# Mutating a nanobody against a P-II family nitrogen regulator

The target is a P-II family nitrogen regulator from a Gammaproteobacteria bacterium: MTIKRITAIVPVDMLETLERDLRRCGVPGVTVEPVQGYGKHPNYFRRDLMQNNARVILYAAAQRVDAIVAALVAGARAAGADAGILSVESIERLVSLADGRDVDASSLEQTE

The starting binder is a nanobody, numbered sequentially along its chain: EVQLVESGGGLVQAGGSLRLSCVASGINADLEAVAWYRQPPGNERDWVATILGEYAVEADSVKGRFTVSRDNAKNTLYLQMNSLEPEDTATYYCWDQSRNIWGQGTLVTVSS

All structures and outcomes here are computed predictions, and none has been tested by experiment.

Step 1. What does Gly53Asp do in the binder's CDR2 loop, where the glycine only grazes target Arg24? Result: The mutation is predicted to be beneficial and enters the baseline. Asp53 forms a salt bridge with Arg24. Nearby, binder Thr50 settles against target Ala70 and Ala71, binder Ala33 replaces Leu52 against target Cys25, and binder Tyr55 loses target Arg20 and Gly75. The gain may come from the charge pair, or simply from steadying the loop by replacing a flexible glycine.

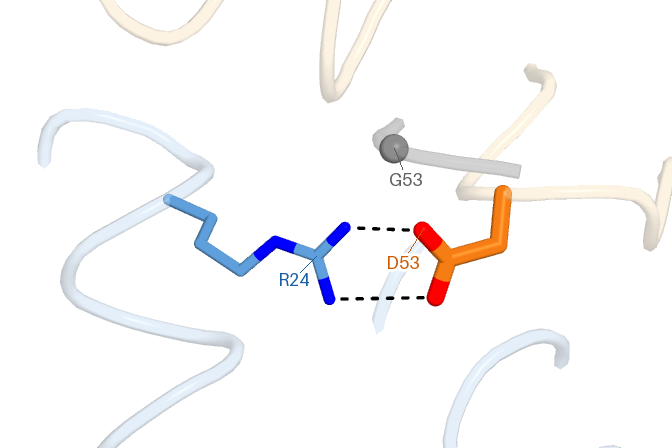
Gly53Asp beside target Arg24, with the old residue in gray, the new side chain in orange and target residues in blue. Each close-up shows one of several predicted models, with close polar atoms joined by dashes; some don't hold up in repeat predictions, and the text doesn't count them.

Step 2. Binder Leu52, also in CDR2, rests against target Asp21, Arg24 and Ala71. What follows from Leu52Ala? Result: The design ranks far worse, and the baseline stays. The model cannot place this binder reliably on the target. Alanine is probably too short to fill the space that leucine occupies between the target's helices.

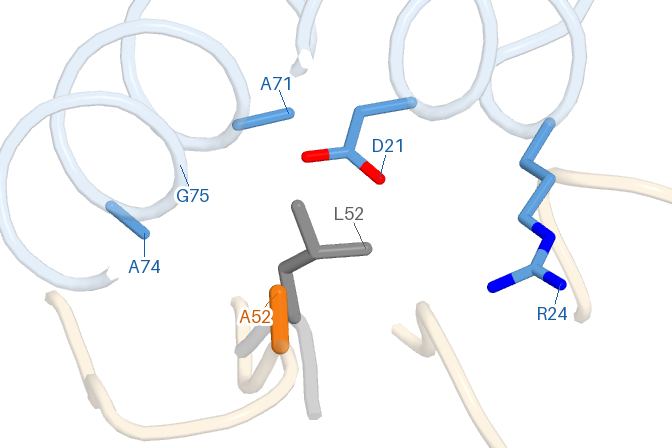
Leu52Ala with target Asp21, Arg24, Ala71, Ala74 and Gly75.

Step 3. How does Leu52Thr/Asn100Ala fare, changing the same leucine along with a CDR3 asparagine that touches and hydrogen-bonds to target Glu109? Result: The predicted effect is strongly negative, and the pair is dropped. No dependable binding arrangement emerges. Threonine is shorter and more polar than leucine, and alanine has no side chain capable of hydrogen bonding, so either mutation could be responsible.

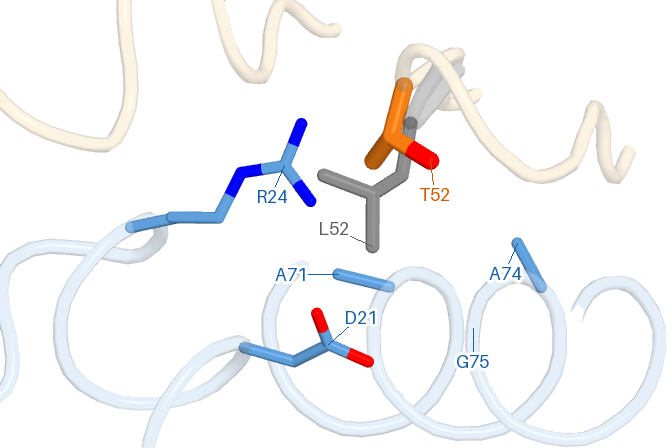
Leu52Thr, overlaid on the baseline's pose, with target Asp21, Arg24 and Ala71.

Step 4. In CDR2, Val57 lies against target Ala70, Val73 and Ala74. What is the effect of Val57Met? Result: The modelled interaction gets weaker, so valine stays. Met57 keeps Ala70 and Val73 but loses Ala74, and binder Tyr55 loses contact with target Arg77. A compact, branched side chain seems to fit this helical surface better than a long, flexible one.

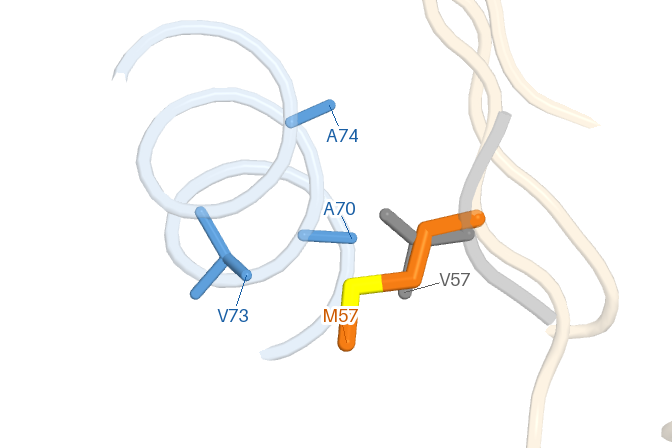
Val57Met with target Ala70, Val73 and Ala74.

Step 5. What happens when Asp53Trp replaces the binder aspartate that pairs with target Arg24? Result: By the model, the variant is far less likely to bind, and it is set aside. Its position on the target is uncertain. Tryptophan cannot make the salt bridge, but the greater difficulty may be fitting its large, rigid rings at this spot.

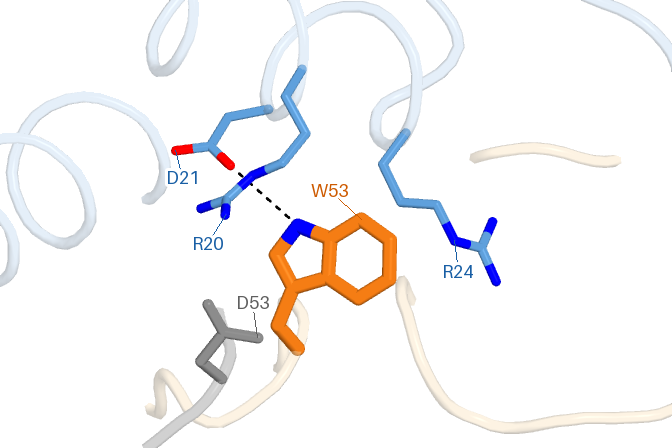
Asp53Trp with target Arg20, Asp21 and Arg24.

Step 6. Ser98 in CDR3 sits against target Arg24. How does Ser98Asp compare? Result: It is predicted to be strongly deleterious and is not kept. No trustworthy complex is predicted, so contacts cannot explain the loss. Although an acid beside arginine looks attractive, it might be repelled by backbone carbonyls or by the glutamates of the target's tail.

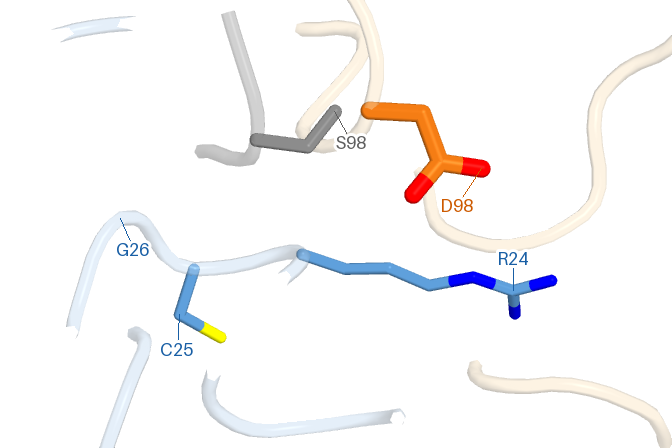
Ser98Asp with target Arg24, Cys25 and Gly26.

Step 7. Glu32 in CDR1 forms a salt bridge with target Arg24, while Thr50 in CDR2 touches target Ala70 and Ala71. What does Glu32Met/Thr50Glu do? Result: The pair ranks far worse, leaving the baseline unchanged. The model finds no convincing way to dock it. Removing a charge pair and pushing an acid against nonpolar alanines could both be costly, and this step cannot separate them.

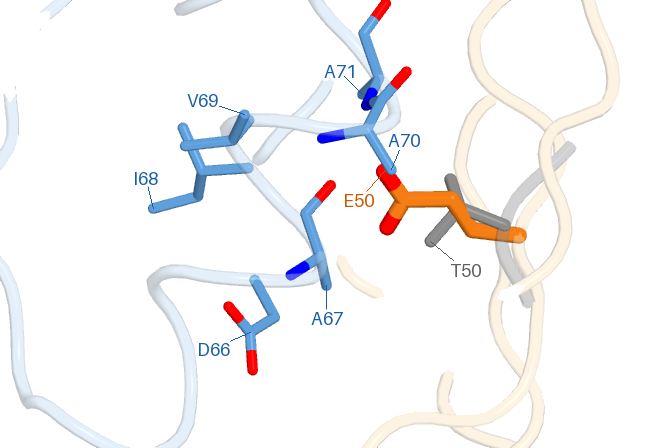
Thr50Glu, overlaid on the baseline's pose, with target Asp66 through Ala71.

Step 8. Tyr55 in CDR2 covers target Ala74, Arg77 and Ala78, and binder Ser98 meets target Arg24. What comes of Tyr55Val/Ser98Lys? Result: The modelled interaction gets stronger, and both mutations join the baseline. Each new residue touches the same partners as the old one, so the contacts offer no clear explanation. Lysine may suit the target's acidic tail, but neither mutation can be credited alone.

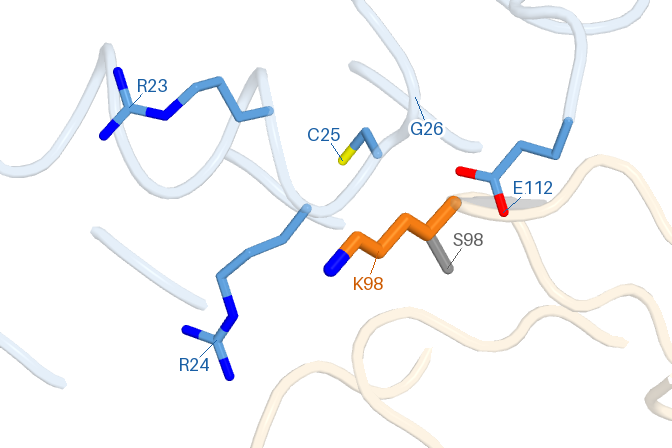
Ser98Lys with target Arg23, Arg24, Cys25, Gly26 and Glu112.

Step 9. Binder Leu52 now touches target Asp21 and Arg24. How does Leu52Met fare? Result: The mutation is predicted to be neutral, and leucine is retained. Met52 keeps both partners and also reaches target Ala71. Taken with the alanine variant, this suggests that the position needs a fairly large hydrophobic side chain, with some freedom in its shape.

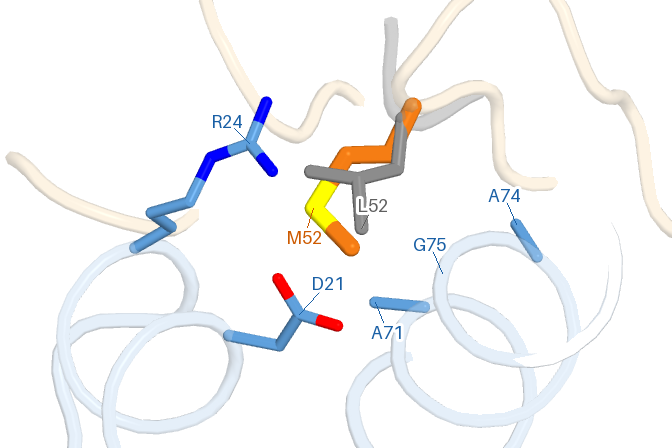
Leu52Met with target Asp21, Arg24, Ala71, Ala74 and Gly75.

Step 10. Gln97 in CDR3 lies against target Cys25 and Ala67, and its backbone hydrogen-bonds to target Arg64. What is the effect of Gln97Met? Result: The predicted effect is positive, making this the new baseline. Met97 loses that hydrogen bond but keeps Cys25 and Ala67 and adds target Ile68. Binder Thr50 also gains a hydrogen bond to the backbone of Ala67. Methionine probably matches this nonpolar patch better than a polar amide does.

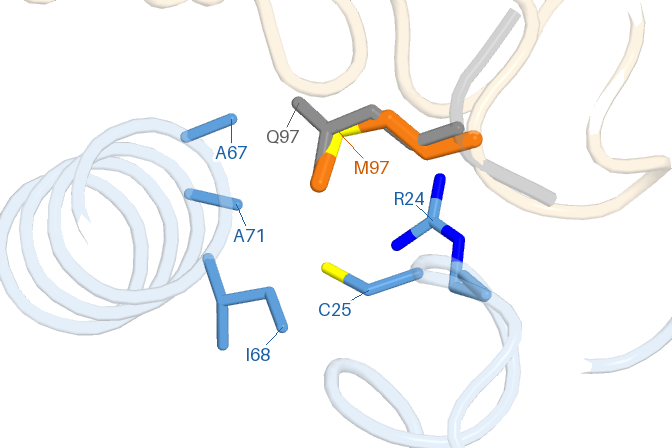
Gln97Met with target Arg24, Cys25, Ala67, Ile68 and Ala71.

Step 11. Asp30 in CDR1 has no lasting contact with the target, while binder Val55 touches target Ala74. What does Asp30Arg/Val55Asn change? Result: The design ranks about the same, and neither mutation is carried forward. Arg30 finds no steady partner either, and Asn55 still meets Ala74. Both positions appear tolerant, though they are changed together here.

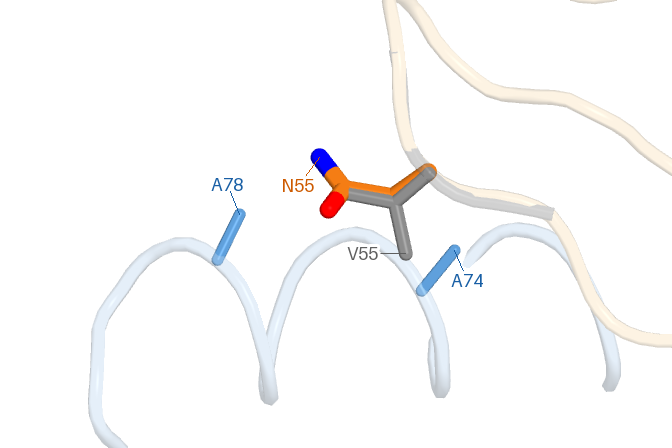
Val55Asn with target Ala74 and Ala78.

Step 12. What happens with Arg99Phe, at a CDR3 arginine that lies against target Glu112 and forms a salt bridge with it? Result: The modelled interaction is essentially unchanged, and arginine stays. Phe99 only brushes target Gln110 and Glu112. The salt bridge may be worth little because it involves the very end of the target chain, which is likely to be mobile and exposed to water.

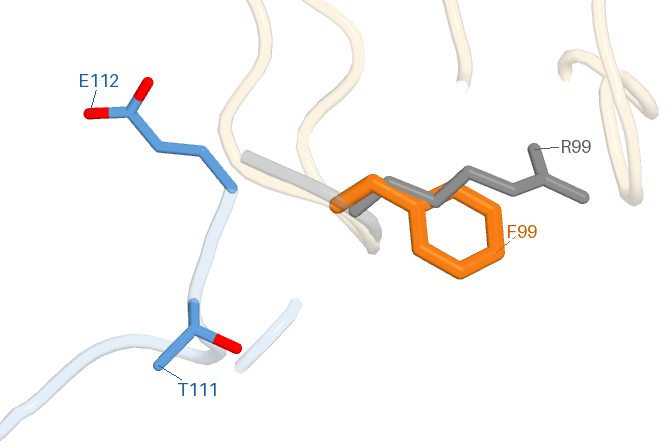
Arg99Phe with target Thr111 and Glu112.

Step 13. Binder Met97 contacts target Cys25, Ala67 and Ile68. How does Met97Gly compare? Result: Binding becomes far less likely, by the model, so methionine remains. Gly97 recovers the backbone hydrogen bond to target Arg64, which binder Asn100 now also leans on, but the nonpolar contacts at position 97 vanish. Binder Thr50 loses its hydrogen bond, and Lys98 no longer rests on target Arg24. Filling this patch with a side chain seems to matter much more than the backbone bond.

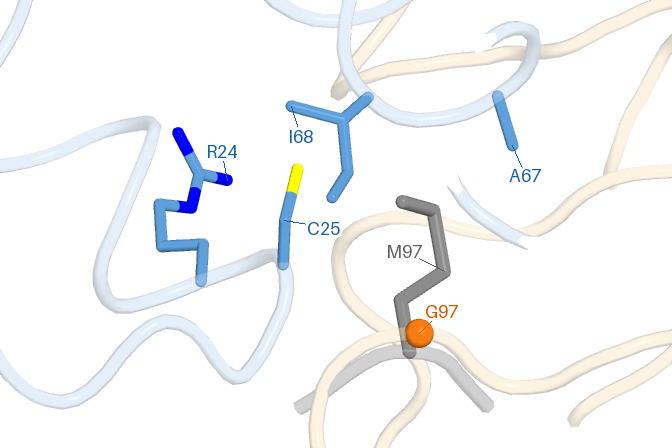
Met97Gly with target Arg24, Cys25, Ala67 and Ile68.

Step 14. Binder Lys98 lies along target Arg24, and their backbones share a hydrogen bond. What follows from Lys98Tyr? Result: The predicted effect is negligible, and the baseline keeps lysine. Tyr98 touches target Arg24 and Gln110 without that backbone bond. A positive charge therefore seems unnecessary here, even though aspartate fares badly in the model.

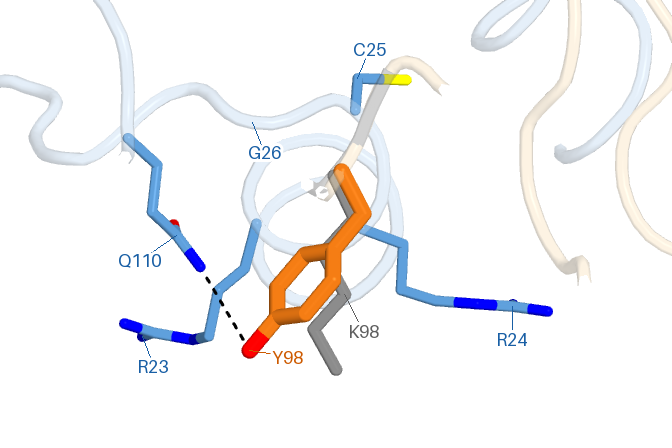
Lys98Tyr with target Arg23, Arg24, Cys25, Gly26 and Gln110.

Step 15. Binder Asp53 pairs with target Arg24, and Trp95 in CDR3 rests on target Arg64 and Ala67. What does Asp53Ala/Trp95Gln do? Result: The pair is predicted to be neutral and is not adopted. Ala53 just grazes target Ala78, as Gln95 does Arg64. Meanwhile, binder Ala33 and Val55 gain contacts with target Arg24 and Ala78 respectively, and the backbone of binder Met97 bonds to Arg64. These adjustments may offset the losses, or the lost contacts may contribute little.

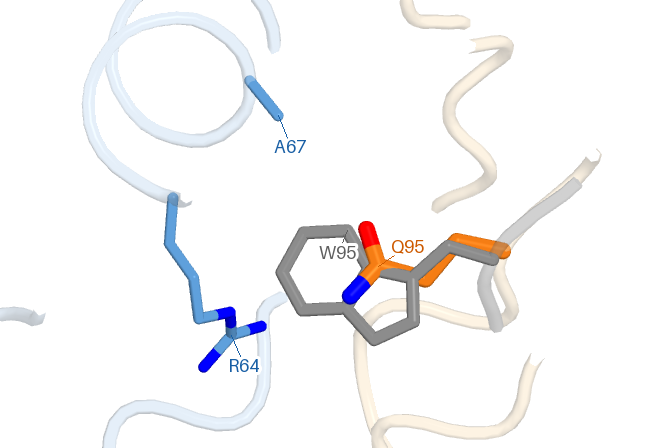
Trp95Gln with target Arg64 and Ala67.

Step 16. Binder Thr50 touches target Ala70 and Ala71 and hydrogen-bonds to the Ala67 backbone, while binder Arg99 pairs with target Glu112. How does Thr50Asp/Arg99Lys fare? Result: It ranks far worse and is discarded. The model cannot settle on a bound position. Aspartate is the likelier cause, since position 99 tolerates phenylalanine and an acid would be poorly hydrated against the alanines, but Thr50Asp is not tested alone.

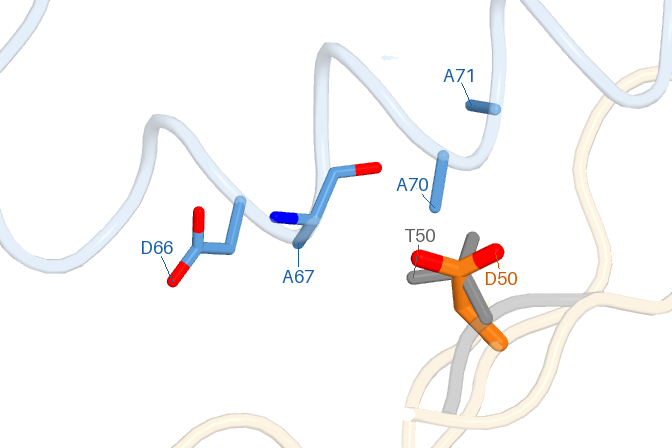
Thr50Asp, overlaid on the baseline's pose, with target Asp66, Ala67, Ala70 and Ala71.

Step 17. What is the effect of Asp53Leu, again at the binder aspartate that forms a salt bridge with target Arg24? Result: By the model, binding is about as likely as before, and aspartate stays. Leu53 makes only glancing contact with Arg24, while binder Leu52 regains target Ala71. The salt bridge thus looks dispensable in this baseline, which fits the idea that the gain in step 1 comes partly from replacing glycine.

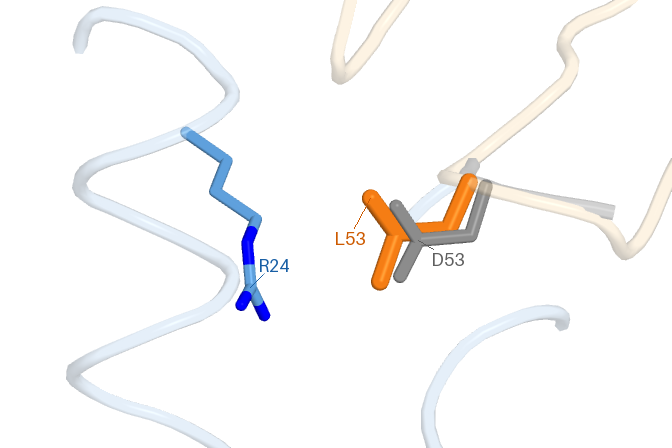
Asp53Leu with target Arg24.

The best design overall is the baseline from step 10, carrying Gly53Asp/Tyr55Val/Gln97Met/Ser98Lys. It ranks far better than the start, and its interface is predicted with confidence.

Its sequence is: EVQLVESGGGLVQAGGSLRLSCVASGINADLEAVAWYRQPPGNERDWVATILDEVAVEADSVKGRFTVSRDNAKNTLYLQMNSLEPEDTATYYCWDMKRNIWGQGTLVTVSS

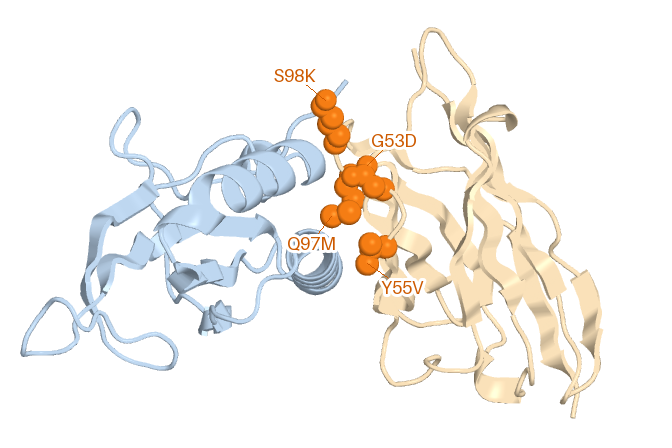
The final complex, with the target in pale blue, the binder in pale orange and the side chains that differ from the start as orange spheres.

Against this target, the predictions favor well-fitted, mostly nonpolar side chains on the helices bearing Asp21 to Cys25 and Gln63 to Ala78. The clearest preferences in the binder are methionine at 97, against target Cys25, Ala67 and Ile68, and leucine or methionine at 52, beside target Asp21. At 57, valine is favored over methionine for covering target Ala70, Val73 and Ala74.

Binder Thr50 on the Ala67 backbone, Glu32 on Arg24, and Asn100 on Arg64 and Glu109 also look worth keeping, although the evidence comes only from paired mutations. Framework Tyr37 and Trp47 contact the target between Gln63 and Ala70 but are never varied. Binder positions 53, 98 and 99 allow more freedom, as do 30, 55 and 95 in paired tests, and the salt bridges from 53 and 99 can each be lost at little predicted cost.

The predictions disfavor shrinking binder position 52 to alanine or 97 to glycine, placing tryptophan at 53, and introducing an acid at 98 or, probably, at 50.